Researcher: How does a nanobody grip a surface where acidic and greasy helical side chains lie beside a strand with exposed backbone? The target is prefoldin subunit 2: MAAKGKGKTQEQIVAGFQELRQQQRAVAGKISELNGDLKEHEIVIDTLKETESSRKCFRMVGGVLVEHTVEGVLPALINHKEQDKVYIKHIHNIGKGLLF

The starting nanobody, numbered sequentially, is: QVQLQESGGGLVQAGGSLRLSCKASGIIFRDSVMTWYRQAPGKERELVALIMTKGGIFTVDSVKGRFTISRDNVQNTVYLEMNNLKPEDTAVYYCNAEDVYTGEAYWGQGTQVTVSS

Co-folded model of the target and the binder:
């Protein structure tokens, strides 16, 4: 029997596997959160697009009412949506690294 | 069975106040974007206010400083507090829910608000 010299014990292998699975769960949870945020911004964008573009709207930020036009708010919401897409792709690449 | 039930409408004098409620059942309320619309006779339905799952709010100019949307995720209810009501606020008010994960959307039956001068 050729002994495994300085290889990991069975306990070390199991612990390493459990840690990897915890990291994979964290990545999956973050992707799910970002997909929800992405879809939410799509809902808001679609709702605001049905309103006349010159019509004003107000956004509550930290208890302060902030005046916007629909035309002015849409680019920021679209940019947020695109940033979510980019971040989701980045997190997926991290998750692929955890599987390999 | 999904149900969105609006309440709190009625007849009110100009300058008065009403609080509309929309109680949801059969959905995951905390995962839904909640929206109030209204439709006056002979007009197209229009957005009034929207509240996101984490509390972000959008309100149209015509109700600036007069209407406040809020949500209670324990009671599965969205509210519209309407102050300083004007005759032009007369409409049927509808609540809408759209789940951010499934995309499923639902409408309430509407509640009539009538503001007399």
């Amino acid at each position: 029997m050729a002994a495994k010299g300085k290889g990991k014990t069975q306990e070390q292998i199991v612990a390493g596997f459990q840690e990897l699975r915890q990291q994979q769960r964290a990545v999956a949870g973050k992707i799910s959160e970002l997909n929800g945020d992405l879809k939410e911004h799509e809902i808001v964008i679609d709702t605001l697009k049905e309103t006349e573009s010159s019509r004003k709207c107000f956004r509550m930020v930290g208890g302060v009412l902030v005046e916007h036009t629909v035309e002015g708010v849409l680019p920021a919401l679209i940019n947020h949506k695109e940033q979510d897409k980019v971040y989701i792709k980045h997190i997926h690449n991290i998750g692929k690294g955890l599987l390999f | 069975q999904v149900q969105l039930q609006e309440s709190g409408g009625g007849l009110v004098q100009a300058g008065g106040s009403l609080r509309l409620s929309c109680k949801a059942s059969g959905i995951i309320f905390r995962d839904s974007v909640m929206t109030w619309y209204r439709q006056a006779p002979g007009k197209e339905r229009e957005l009034v206010a929207l509240i996101m799952t984490k509390g972000g709010i959008f309100t149209v100019d015509s109700v600036k400083g007069r209407f406040t949307i809020s949500r209670d995720n324990v009671q599965n209810t969205v509210y519209l507090e309407m102050n300083n009501l004007k005759p032009e606020d007369t409409a049927v008010y509808y609540c809408n829910a759209e789940d951010v994960y499934t995309g499923e959307a639902y409408w309430g039956q509407g509640t009539q608000v009538t503001v007399s001068s």

Modeller: Every structure and outcome here is a model's prediction, untested by experiment. Each mutant is compared with the template, the best design so far.

Researcher: In the binder's CDR2, Thr53 hydrogen-bonds to target Glu40 through both side chain and backbone. Is Thr53Leu worth keeping?

Modeller: No, predicted binding declines sharply, and no reliable pose emerges. Leucine has no hydroxyl to offer the carboxylate, which probably matters.

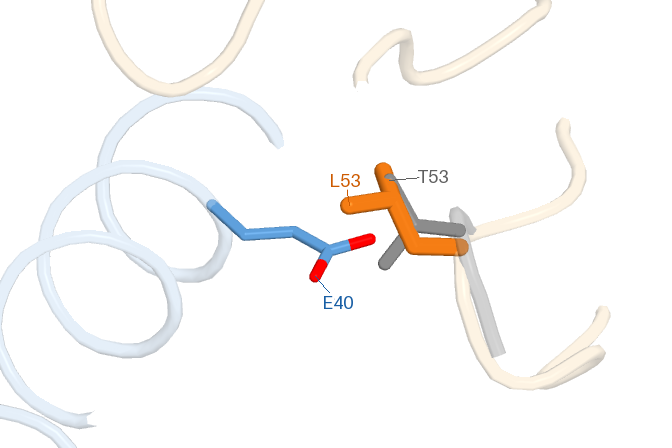
Thr53Leu is overlaid on the template's pose near Glu40, with the old side chain gray, the new one orange and target residues blue. In every panel, a dashed line is a polar contact in that particular model; only those that persist from model to model count as bonds in the text.

Researcher: Binder Phe58 rests against target Val44, Leu48, Arg59, Val73 and Leu77, while Tyr101 in CDR3 touches target Gly36. What do Phe58Gln and Tyr101His do to the complex?

Modeller: They weaken it greatly in the model, leaving the pose uncertain. Polar glutamine seems ill suited to that greasy pocket, though histidine may contribute.

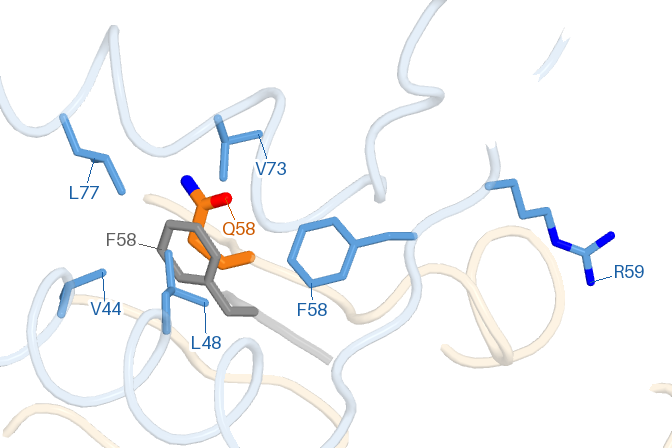
Phe58Gln is shown with target Val44, Leu48, Val73 and Leu77.

Researcher: Binder Ile57 and Thr59 pair backbones with target Met60 and Phe58, respectively. Would Ile57Gln with Thr59Asp strengthen the grip?

Modeller: No, predicted binding stays roughly level. Gln57 touches Met60 but loses the backbone bond, while Asp59 keeps its own. Backbone pairing may tolerate varied side chains.

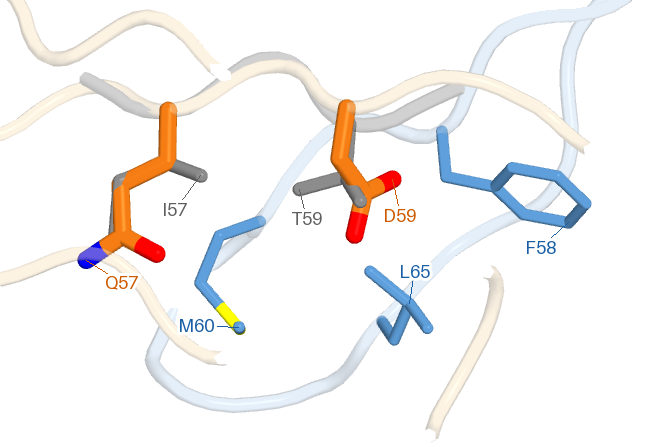
Ile57Gln and Thr59Asp appear beside target Phe58, Met60 and Leu65.

Researcher: Binder Met52 lies against target Glu40 and Val44. Does Met52Ala improve affinity?

Modeller: No, predicted affinity drops steeply, with no dependable pose. A methyl group probably cannot fill the space methionine occupies against the helix.

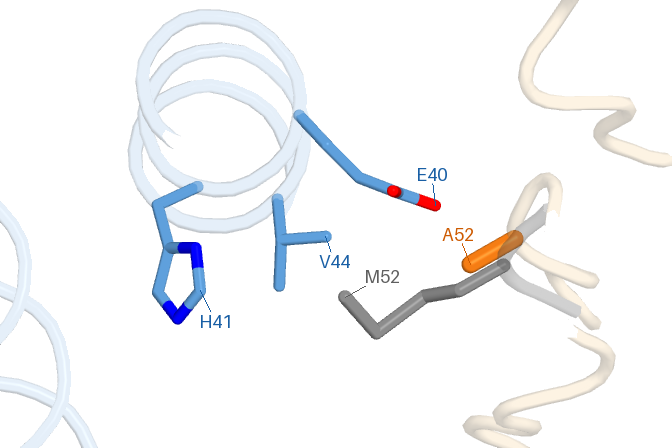
Met52Ala is shown with target Glu40, His41 and Val44.

Researcher: Is Thr53His with Phe58Glu worth adopting, replacing the binder's Glu40 partner and its pocket ring?

Modeller: No, computed binding falls heavily and the placement becomes uncertain. Burying a carboxylate and losing the hydroxyl could each be costly.

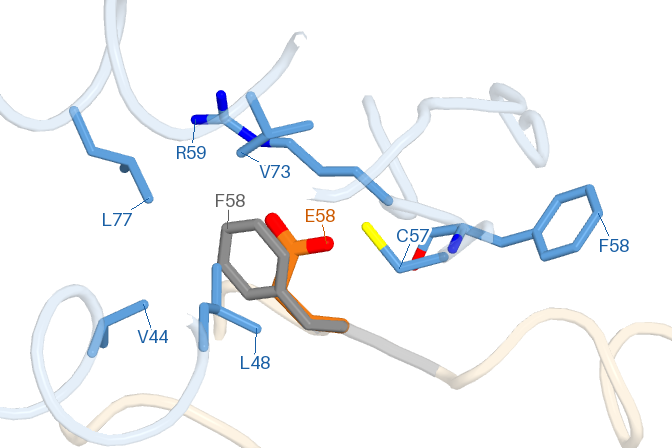
Phe58Glu is overlaid on the template's pose among target Val44, Leu48, Val73 and Leu77.

Researcher: What does Tyr101Phe do, at the ring touching target Gly36?

Modeller: Nothing notable to predicted strength. Phenylalanine still covers Gly36, so the hydroxyl seems dispensable in this template.

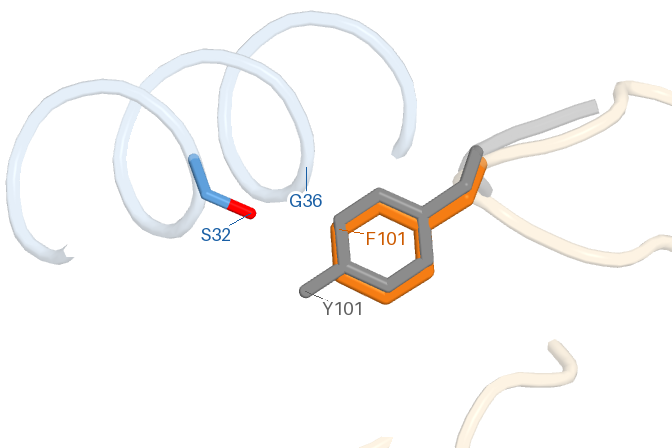
Tyr101Phe appears near target Ser32 and Gly36.

Researcher: Binder Thr59 pairs with the target strand, and Val100 touches target Gly36 and Glu40. Would Thr59Gly with Val100Ser tighten the grip?

Modeller: Yes, predicted binding strengthens, and this becomes the template. Gly59 keeps the backbone bond, and Ser100 touches only Glu40. Binder Val60 now meets target Arg55, while binder Asp61 forms a salt bridge with that arginine and escapes target Glu67's like charge. That rearrangement may explain the gain, but neither substitution can be credited alone.

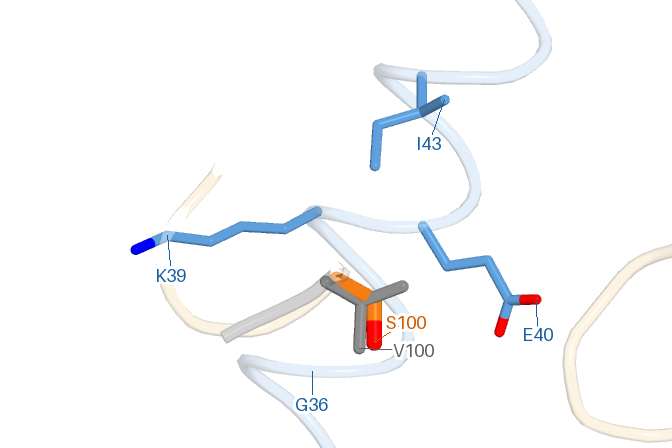
Val100Ser is shown with target Gly36, Lys39, Glu40 and Ile43.

Researcher: In CDR1, Val33 contacts target Glu40 and Ile43. Does Val33Thr raise affinity?

Modeller: No, computed affinity is steady. Thr33 hydrogen-bonds to Glu40 and still touches Ile43, and binder Lys54 gains a salt bridge to target Glu33. The new polar contacts may only repay the cost of shedding water.

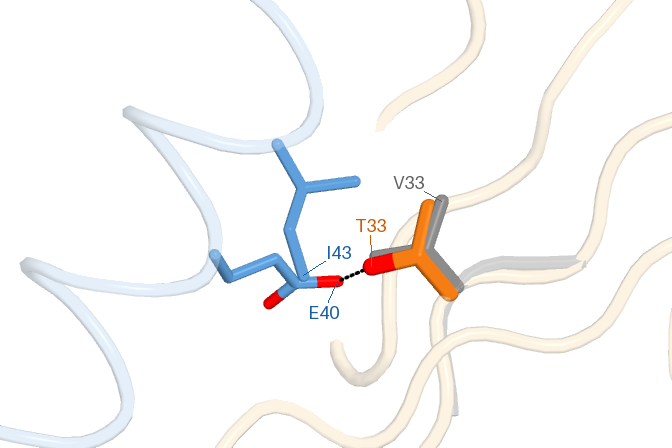
Val33Thr appears beside target Glu40 and Ile43.

Researcher: Binder Glu98 leans on target Ile43, which Asp99 only grazes. Are Glu98Gln and Asp99Glu worth keeping?

Modeller: Yes, predicted binding improves, and both enter the template. Their own contacts are unchanged, but binder Tyr101 gains a hydrogen bond to target Ser32's backbone, and binder Phe58 touches target Val73. Removing a negative charge near an acidic helix plausibly helps.

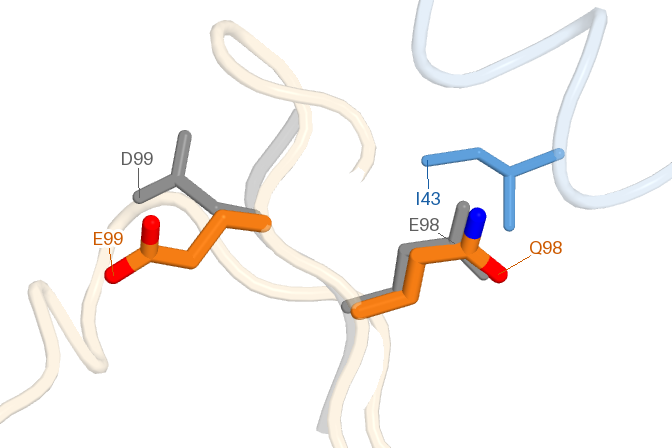
Glu98Gln and Asp99Glu are shown with target Ile43.

Researcher: Binder Val33 sits against target Glu40 and Ile43, and Gly55 brushes target Met60. What do Val33Ile and Gly55Asn do?

Modeller: They weaken the modelled complex greatly. Ile33 keeps its partners and Asn55 finds no lasting one, while binder Leu50 loses target Val44 and Thr47. Added bulk may displace Leu50, or the loop may need glycine's flexibility.

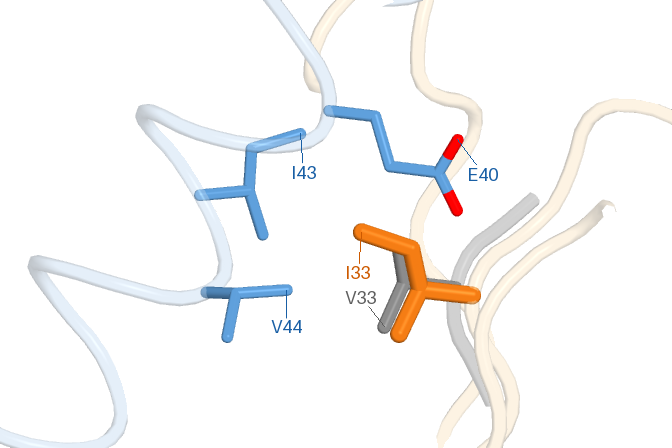
Val33Ile appears with target Glu40, Ile43 and Val44.

Researcher: Binder Phe58 fills the pocket, and Tyr101 meets target Ser32 and Gly36. Would Phe58His with Tyr101Trp strengthen the hold?

Modeller: No, the predicted grip is far weaker. His58 retains only target Arg59 and Leu77, and binder Asp61 loses its salt bridge. Trp101 spreads from target Ser32 to Lys39 but lacks the hydrogen bond. I suspect a poorly filled pocket outweighs that wider contact.

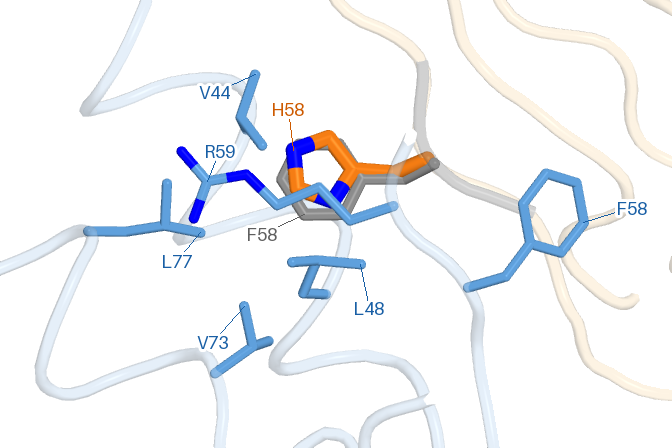
Phe58His is shown among target Val44, Leu48, Arg59, Val73 and Leu77.

Researcher: Binder Lys54 barely reaches target Glu33 and Asp37. Does Lys54Tyr improve affinity alongside Tyr101Arg, which replaces the ring over target Gly36?

Modeller: No, predicted affinity drops. Tyr54 makes little contact, and Arg101 hydrogen-bonds to target Ser32 but leaves Gly36. Losing either the flat ring or the lysine's charge near those acids could be responsible.

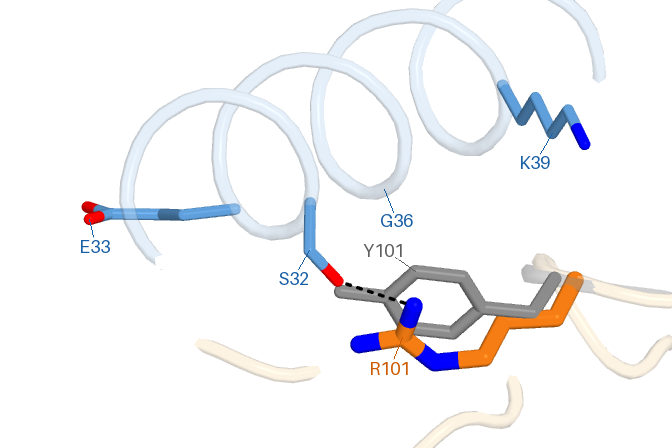
Tyr101Arg appears with target Ser32, Glu33, Gly36 and Lys39.

Researcher: Binder Ile57 pairs with target Met60, and Ser100 touches target Glu40. Are Ile57Val and Ser100Asn worth adopting?

Modeller: Not especially; computed binding barely changes. Both keep their contacts, as seems reasonable for modest changes in size.

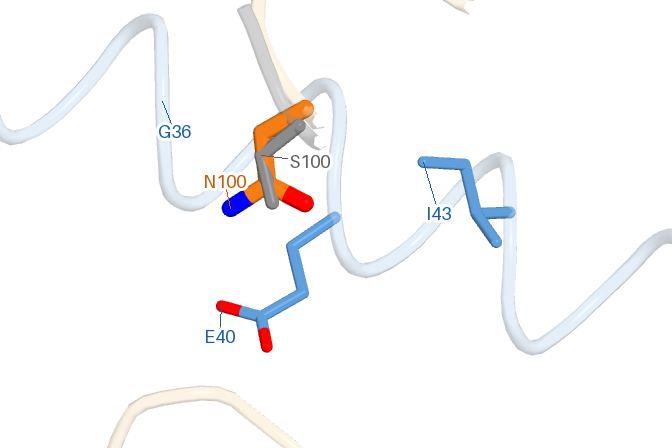
Ser100Asn is shown with target Gly36, Glu40 and Ile43.

Researcher: Binder Gly56 hardly touches target Met60. What does Gly56Val do to the complex?

Modeller: It strengthens it in the prediction and joins the template. Val56 nestles against target Arg59 and Val61, probably covering nonpolar surface that glycine leaves bare, although binder Phe58 loses target Val73.

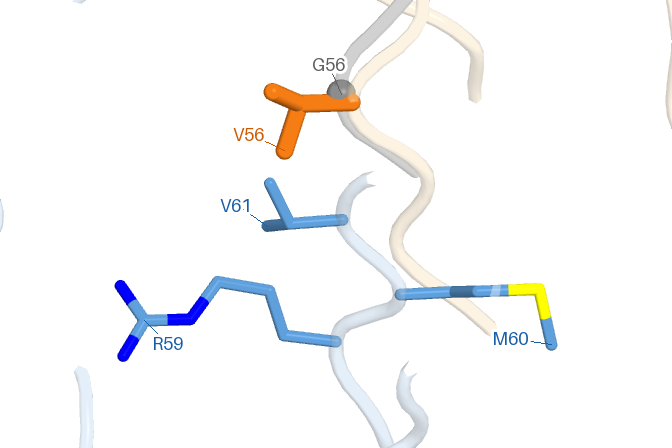
Gly56Val appears beside target Arg59, Met60 and Val61.

Researcher: Binder Gly59 bonds to the target strand, and Ser100 meets target Glu40. Would Gly59Thr with Ser100Ile firm up the grip?

Modeller: No, the modelled grip weakens markedly. Thr59 keeps the backbone bond and Ile100 adds target Gly36 and Ile43. However, binder Lys64 loses its packing against target Leu65 and Glu67, and Tyr101 loses its bond to target Ser32. The larger side chains may push their neighbours away.

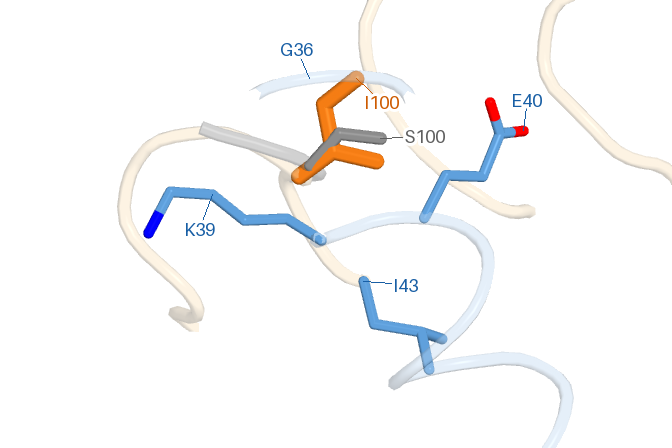
Ser100Ile is shown with target Gly36, Lys39, Glu40 and Ile43.

Researcher: Do Phe58Tyr in the pocket and Ser100Ala against target Glu40 improve affinity?

Modeller: No, predicted affinity holds steady. Tyr58 keeps the pocket contacts, reaches target Val73 and hydrogen-bonds to target Arg59. Ala100 stays on Glu40, while binder Tyr101 loses a backbone bond to target Lys39. The pocket apparently accepts either six-membered ring.

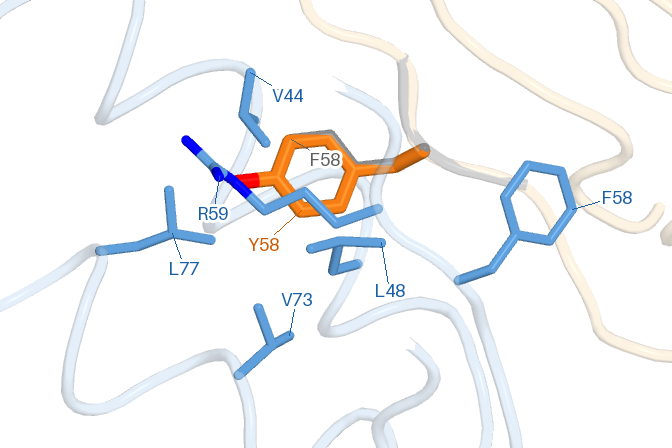
Phe58Tyr appears among target Val44, Leu48, Arg59, Val73 and Leu77.

Researcher: Is Val33Ala worth keeping, given valine's contacts with target Glu40 and Ile43?

Modeller: Not especially; predicted binding hardly moves. Alanine only skims both, while binder Lys54 gains a salt bridge to target Glu33, perhaps compensating.

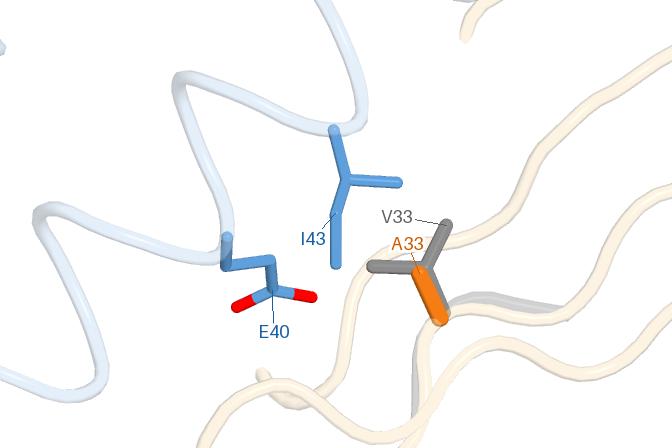
Val33Ala is shown with target Glu40 and Ile43.

Researcher: Binder Val56 touches target Arg59 and Val61, and Ser100 touches target Glu40. What do Val56Leu and Ser100Thr do?

Modeller: They weaken the predicted complex. Both keep their partners, and binder Lys64 loses its packing on target Glu67. These contacts don't clearly explain the decline.

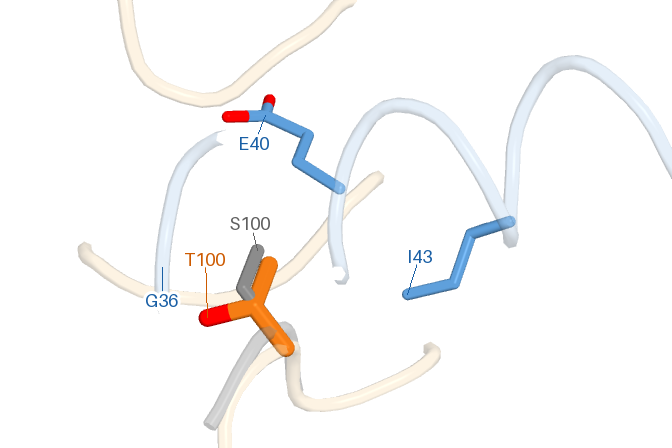
Ser100Thr appears with target Gly36, Glu40 and Ile43.

Researcher: Which design comes out best?

Modeller: The template carrying Gly56Val, Thr59Gly, Glu98Gln, Asp99Glu and Val100Ser, predicted with a confident interface to bind far better than the start: QVQLQESGGGLVQAGGSLRLSCKASGIIFRDSVMTWYRQAPGKERELVALIMTKGVIFGVDSVKGRFTISRDNVQNTVYLEMNNLKPEDTAVYYCNAQESYTGEAYWGQGTQVTVSS

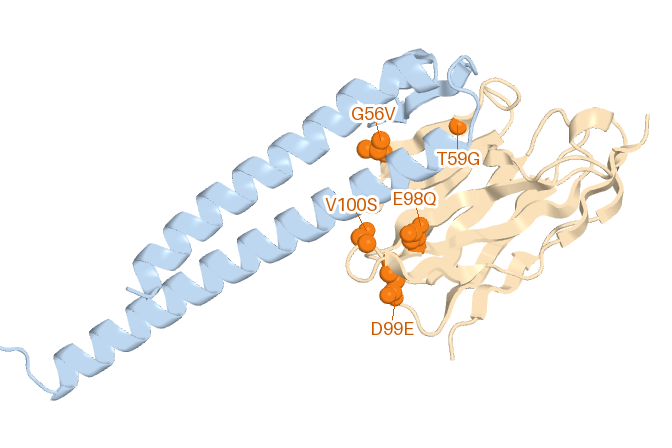
The final complex has the target pale blue, the binder pale orange and the substituted side chains as orange spheres.

Researcher: What does this target want from a binder?

Modeller: The predictions favor an interface built on CDR2. On the binder, keep Met52's long nonpolar side chain against the helix, Thr53's hydroxyl on target Glu40, and phenylalanine or tyrosine at 58 in the pocket. Valine at 56 covers target Arg59 and Val61, and the backbones of 57 and 59 pair with the target strand. In the framework, Glu46 and Asp61 form salt bridges with target Arg55, and Lys64 with target Glu67.

From paired substitutions, the predictions more tentatively favor glycine at 59, neutral glutamine at 98 and a small residue at 100. An aromatic ring at 101 suits target Gly36. Avoid shrinking 52, replacing the hydroxyl side chain at 53, or putting glutamine, glutamate or histidine at 58. Be wary of added bulk at 33, 55 and 100, remembering that extra contacts alone do not ensure better predicted binding.